The target is an SRPBCC family protein from Halobacteria.

Target sequence: MLIDDALPTFDVTQIRHVVVDAPPDATYRAVMDIDFMQMGAAVRVLNELRALPERIRTLARGERWDGMPAAVTLGDLFESTGYVVLGERESDEFVFGAVGKFWKPDIEWVDIAPDGFTTFDRPGYAKLAIGFSVRPYGTDRTLLSYEARTATTDPGARRRFRRYWTLIGPFAGYLMQQALGHIKAEAEEYRIPVR

Starting binder sequence: SEEEEVYAMLYAILAMIEAYKELAEEDDDEDDEEDEEDLREALIRMLRAFLDWLEEYLEENPDIDEELKAAIQAVMEIIRDFISQ

Backbone model:
Amino acid sequence: MLIDDALPTFDVTQIRHVVVDAPPDATYRAVMDIDFMQMGAAVRVLNELRALPERIRTLARGERWDGMPAAVTLGDLFESTGYVVLGERESDEFVFGAVGKFWKPDIEWVDIAPDGFTTFDRPGYAKLAIGFSVRPYGTDRTLLSYEARTATTDPGARRRFRRYWTLIGPFAGYLMQQALGHIKAEAEEYRIPVR
Amino acid sequence: SEEEEVYAMLYAILAMIEAYKELAEEDDDEDDEEDEEDLREALIRMLRAFLDWLEEYLEENPDIDEELKAAIQAVMEIIRDFISQ
């Protein structure tokens, strides 16, 4: 799996699965076309976790909700944050990640090139790898998996991250389920109509 | 359903507050004051975002079930109390 290549050792992982009533190709396309603005309450939390572009973060602080952009895609995320693509196998796996001090109120991102992620070892940081995978599940169905792995670069970072993760872990699980539900709905909406 | 998603969010908010209280009680002699302040500030920022969302939800959905409305208002008060210290 590509996530094993990106982050083979880690301190924490969360994984969620859902069965999608659509083929793997359609499901993978829905992963790539995810629109975070369709996720309701999760948008506000993603904004505070710095998962959304800076322009959305300003609006989400209560200035103008009707001014929110119509869509926030994975591409928007990569342009405005420290997240980078770590690997992709079309209709199989997609992995992205970031390096930073995620426990800080203002996340301290490291500007990292994709090929520097796996070997990054500067003390005081966490490394986050996020992977989606699609697998055939019987006829015309898919097992969609969403995994988040976090490693830390020294014992101090590990302690800070574990305390932070204890705090937000239950809600991170909620967000993963919301993302999977959204992807499932999108994939099932775009599948080939019954003949 | 949307109501089920709102209840799930309320439970997650309460779980975060309880997790923080547990962490604060487990803190011993080794903790950095800066690290404790960072954790508390991160929680407060997330709770403000939830509070803003819940306030907007009530304004946009005046006809929701009375039990759900009461639950939302109760959690909003818990958030406000926590933020005010």

Every structure and outcome here comes from a model's predictions, and none has been measured in an experiment.

## Position 56

What does E56D, which shortens an acidic side chain in the binder's second helix, do? It leaves predicted binding about the same. E56 has no steady partner in this structure, while D56 forms a salt bridge with target R44. Meanwhile, binder L23 loses its contact with target R163. A new ion pair need not be a net gain, and the starting design remains the baseline.

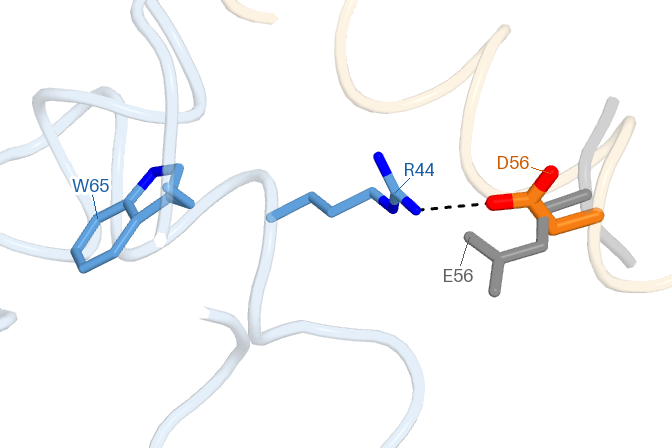
E56D beside target R44 and W65, with the old side chain in gray, the new one in orange and the target's residues in blue. The close-ups each come from a single predicted structure, whose polar contacts are dashed; some don't hold up in repeat predictions, and the text doesn't count them.

## Position 19

How does A19M fare in the first helix? The design is a poorer predicted binder, and the change is dropped. Methionine rests against target T166 just as alanine does, and binder L23 again parts from target R163. The long, flexible side chain may cost freedom of movement without finding a new partner.

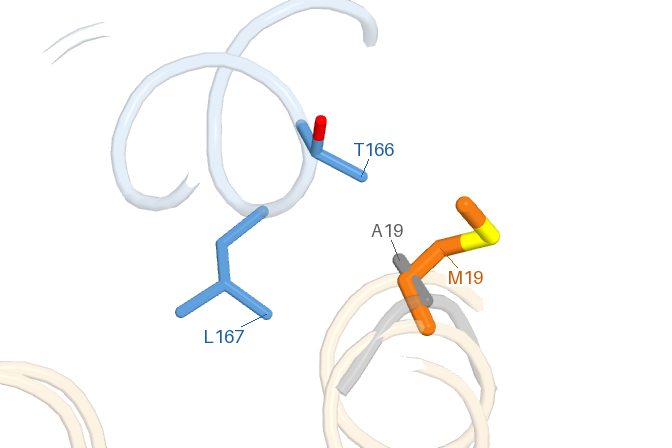
A19M with target T166 and L167.

## Arginine at 41

What happens when E41R reverses a charge in the second helix? It is predicted to destabilize the complex greatly, so the baseline stands. Glutamate and arginine both lie against target P105, so the contacts do not explain the loss. Repulsion is a possibility, since that proline's neighbor, K104, is positively charged.

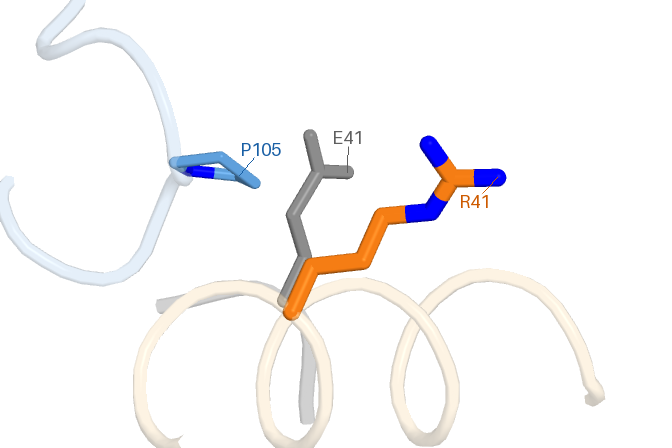
E41R next to target P105.

## Aspartate at 41

And what of E41D, which keeps the negative charge? This design is also far less likely to bind, by the model, and is set aside. D41 still touches target P105. Binder E5 gains a hydrogen bond to target H182, but binder L23 and L39 both lose target R163. Charge alone cannot account for both results at position 41. Glutamate's combination of length and charge may be what suits this loop.

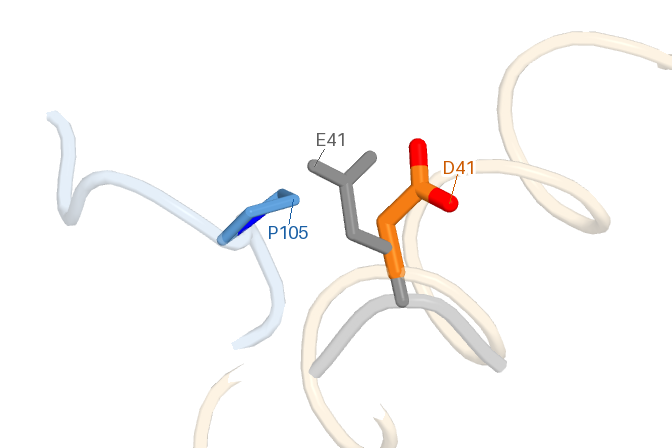
E41D next to target P105.

## Positions 35 and 56

What comes of D35E/E56D, lengthening one acid in the second helix and shortening another? The pair is predicted to destabilize the complex and is not kept. E35 preserves aspartate's packing and salt bridge with target R160 and adds a bridge to R159, while D56 pairs with target R44. Binder A49 and D52 also meet R44, but binder A12 loses target F171. Since E56D alone makes little difference, suspicion falls on D35E or the combination, despite the extra ion pairs.

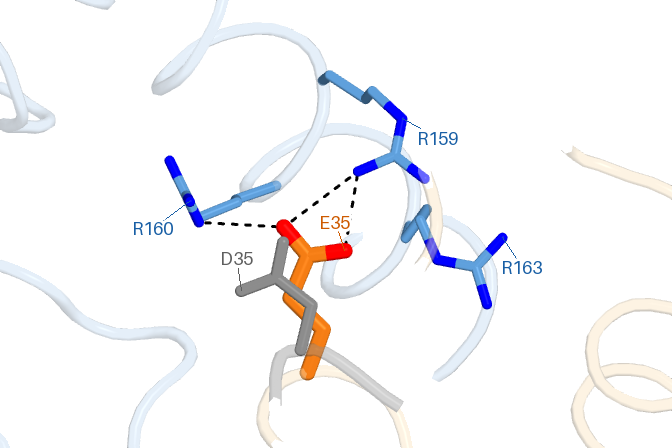
D35E among target R159, R160 and R163.

## Position 20

How does the first helix respond to Y20V? The design is a much poorer predicted binder, and the baseline stays. Y20 only grazes target L167, yet with valine the model cannot place the binder with confidence. The tyrosine may support the binder's own fold, and valine is both smaller and less suited to a helix.

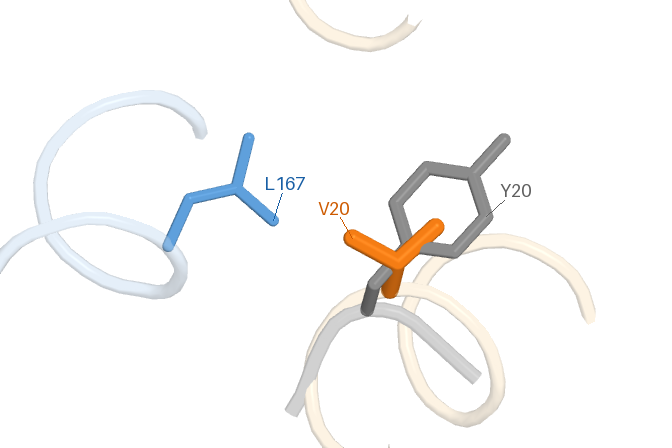
Y20V near target L167.

## Position 57

What follows from Y57W, a larger aromatic ring in the second helix? It is predicted to stabilize the complex, and this design becomes the baseline. Neither tyrosine nor tryptophan holds a steady contact with the target, so direct packing cannot explain the gain. Tryptophan may improve the packing within the binder.

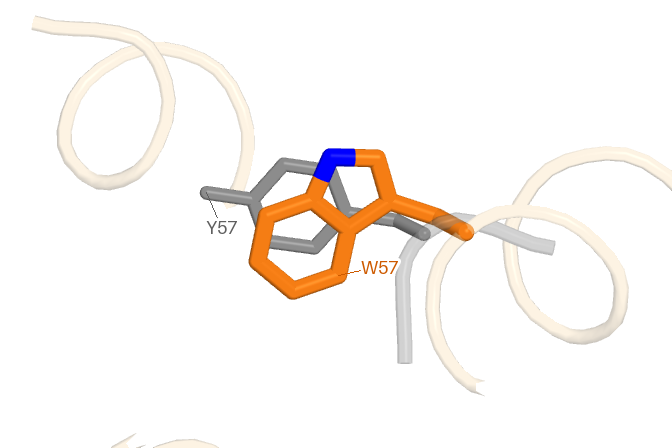
Y57W, with no target residue close enough to be drawn.

## Positions 9 and 31

With W57 in place, what does M9L/D31A do to the first helix and the loop after it? The design is a better predicted binder, and both changes are carried forward.

M9 lies against target A42 and V45, whereas L9 meets target A41 and Y174. D31 forms salt bridges with target R159 and R163, while A31 only brushes R159. Binder E5 now reaches target Q178, and binder A12 and M16 settle on target P170. Binder D28, A49 and W53 lose target R159, L49 and V45, respectively. Better seating of the first helix may outweigh the lost salt bridges, but neither change can be credited alone.

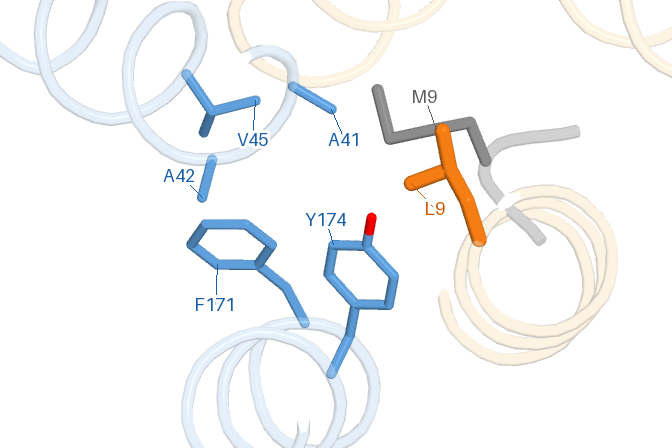
M9L with target A41, A42, V45, F171 and Y174.

## Arginine at 56

What if E56R puts a positive charge at position 56? Binding becomes less likely, by the model, and glutamate stays. In the current baseline E56 pairs with target R44, and arginine switches to target E48. Binder M46, A49 and W53 lose target V45, R44 and G40, respectively, although A49 picks up target L49 and W53 picks up target V45. The swap may nudge the helix into a poorer fit, whereas either acid can pair with R44.

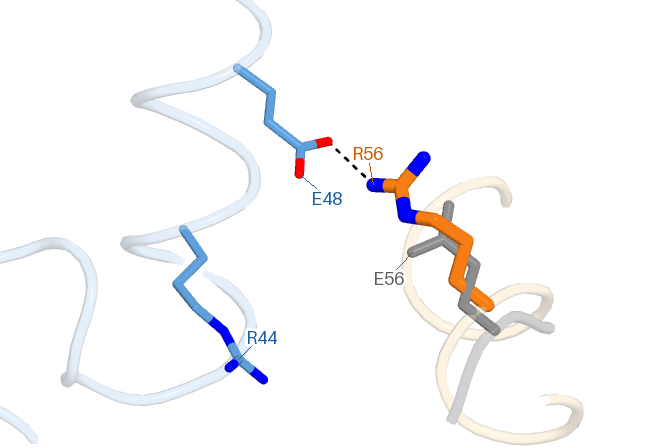
E56R with target R44 and E48.

## Position 24

How does A24M play out in the first helix? Predicted binding hardly moves, so the baseline is unchanged. Alanine has no steady target contact, and methionine just reaches target R163. Binder D28 and E30 gain salt bridges to target R163 and R159, respectively. These pairs around a loop may be too mobile to add much.

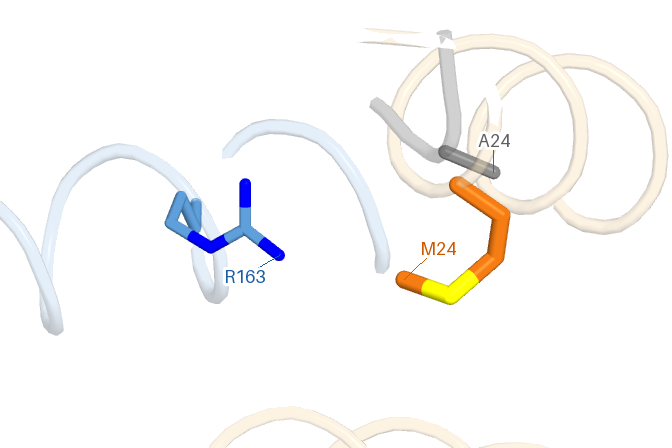
A24M near target R163.

## Leucine at 19

What about A19L, a branched side chain in place of alanine? The design is about as likely to bind as the baseline, by the model, and is not adopted. Leucine trades alanine's contact with target T166 for one with P170. Methionine was tried on an earlier baseline, but neither larger residue helps, which suggests that alanine is enough here.

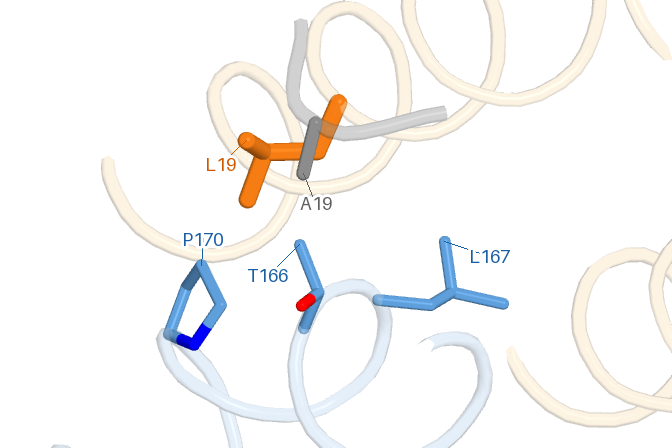
A19L with target T166, L167 and P170.

## Position 49

What does a polar amide do in the second helix, with A49N? It is predicted to destabilize the complex severely, and alanine is retained. A49 sits against target R44 and V45, while asparagine only skims target V45, L49 and R57 in a shifted pose. Binder L9 loses target Y174, and binder A12 and M16 leave target P170. New contacts from binder A12 to target F171 and binder D28 to target R159 do not compensate. This close approach probably has little room for an amide that needs hydrogen-bond partners.

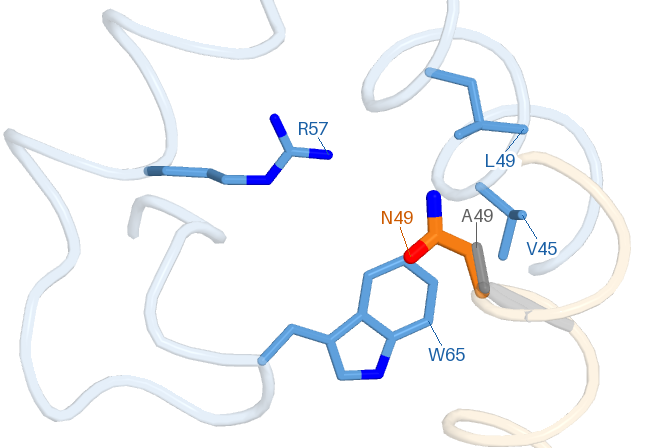
A49N with target V45, L49, R57 and W65, the old binder laid onto the new pose.

## Position 42

What happens when A42I adds nonpolar bulk to the second helix? The design is a better predicted binder and takes over as the baseline. Alanine scarcely reaches target P105, but isoleucine nestles against target W103, K104, P105, Y164 and L167. Binder D38, L39 and R45 also gain packing with target K104, Y164 and L49, respectively. Isoleucine appears to fill a largely hydrophobic hollow between a target loop and helix that alanine leaves open.

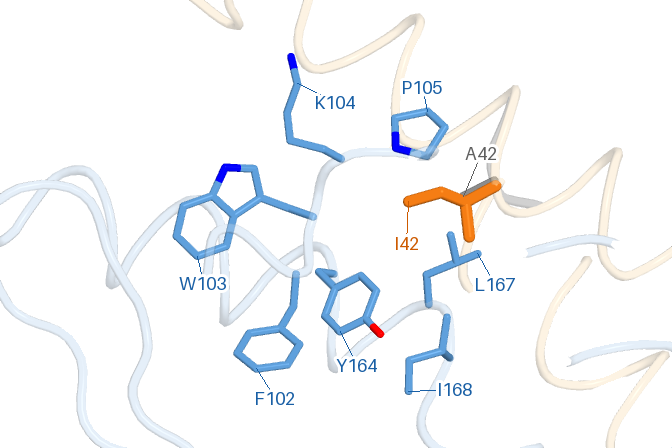
A42I among target F102, W103, K104, P105, Y164, L167 and I168.

## Position 53

How does W53F, a smaller ring in the second helix, compare? It is predicted to leave the complex about as stable, and tryptophan stays. Both rings cover target G40, A41 and R44, but phenylalanine cannot donate tryptophan's hydrogen bond to the G40 backbone. Target A41 gains binder L9 and loses binder F50. Aromatic coverage seems to matter more than that hydrogen bond.

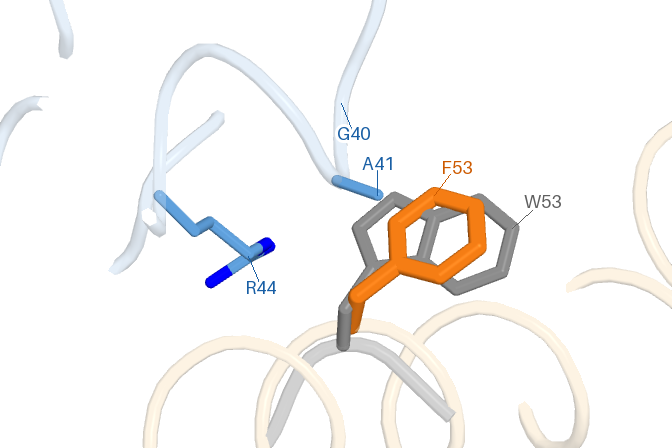
W53F against target G40, A41 and R44.

## Position 32

What does D32E do in the binder's loop? It makes no clear difference to predicted binding and is not carried forward. Aspartate is barely in touch with target R160, and the longer glutamate forms a salt bridge with it. Water competes for exposed charges, which may be why the bridge brings so little.

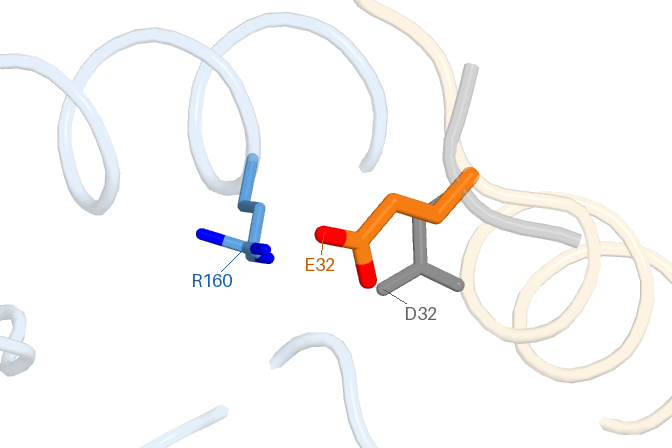
D32E beside target R160.

## Positions 45 and 52

What is the effect of R45P/D52L, both in the second helix? The design is far less likely to bind, by the model, and both changes are discarded.

R45 packs against target E48, L49 and P105, hydrogen-bonds to the P105 backbone and pairs with target D106, though it lies near the like-charged R50. Proline keeps only a glancing contact with L49. L52 removes aspartate's close approach to the negative target E48 but finds no steady partner. Binder D32 gains a bridge to target R159, while binder M16, L23 and E34 lose target P170, T166 and K104, respectively. Proline is the likelier cause, since it also disrupts helices, but neither change is tested alone.

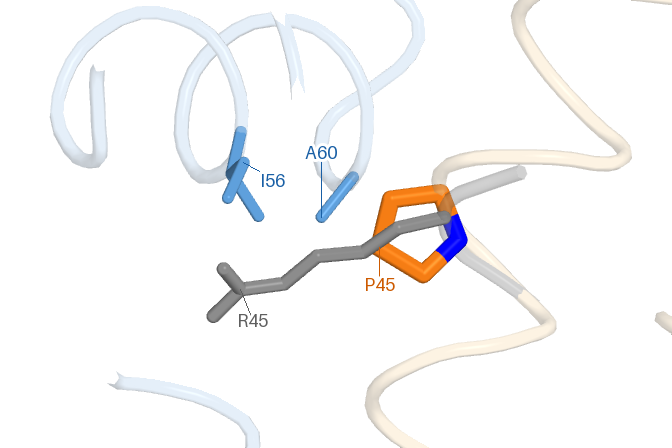
R45P with target I56 and A60, the old binder laid onto the new pose.

## Positions 31 and 36

What results from A31K/E36A, which adds a base to the loop and removes an acid from the second helix? The design is an equally good predicted binder, or nearly so, and the baseline holds. A31 has no steady contact, while K31 sits near the like-charged target R160. E36 pairs with target R163, which A36 barely reaches.

Binder D32 gains a bridge to target R159 and a backbone hydrogen bond to R163, while binder Y20, E26 and E34 lose target L167, R163 and K104, respectively. The charged residues here seem able to trade partners at little cost.

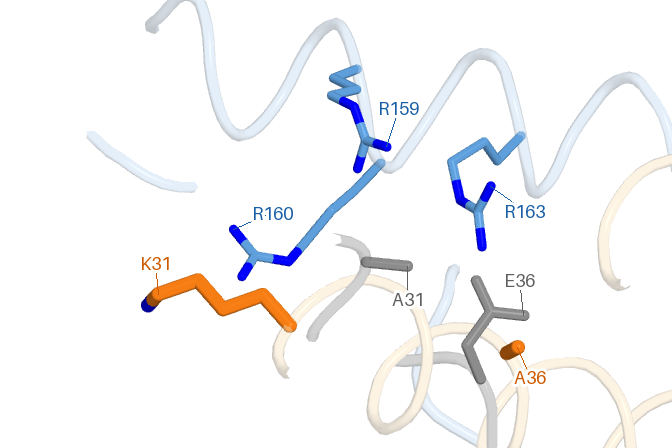
A31K/E36A with target R159, R160 and R163.

## What the target wants

The best design overall carries M9L/D31A/A42I/Y57W. It is a far better predicted binder than the start, and its interface is modelled with confidence.

Final binder sequence: SEEEEVYALLYAILAMIEAYKELAEEDDDEADEEDEEDLREILIRMLRAFLDWLEEWLEENPDIDEELKAAIQAVMEIIRDFISQ

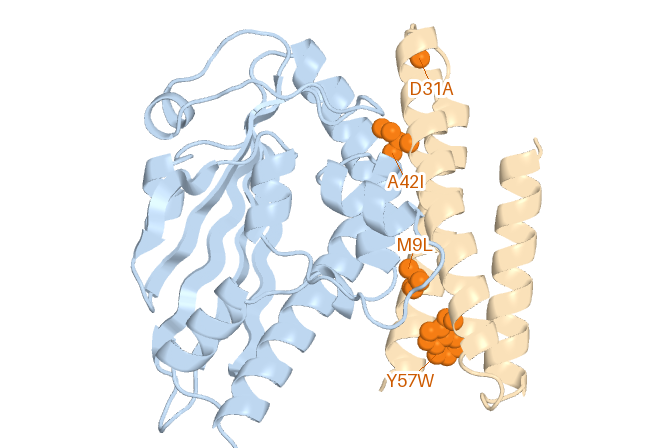
The whole final complex, with the target in pale blue, the binder in pale orange and the side chains that differ from the start as orange spheres.

The predictions favor close nonpolar packing from both helices. Binder I42 fills the space between target W103, P105, Y164 and L167, flanked by binder L39 and L43. Binder M46 and F50 cover target V45 and F171, and an aromatic ring at 53 covers target G40, A41 and R44. In the first helix, A8 and L9 meet target Y174, and A12, A15 and M16 meet target P170. Alanine suffices at binder position 19 and is much preferred to asparagine at 49. Binder Y20 and W57 are favored despite little or no target contact.

Around this core, the model favors keeping binder E41 against target P105 and an acid at 56 facing target R44. Binder R45 pairs with target D106, and acids at 34, 35 and 38 meet target K104, R159 and R160.

The predictions argue against methionine at 19, valine at 20, arginine or aspartate at 41, asparagine at 49, arginine at 56, and the pairs D35E/E56D and R45P/D52L. Extra salt bridges at the edges bring no predicted gain in these designs, whereas filling the hollow beside binder position 42 does.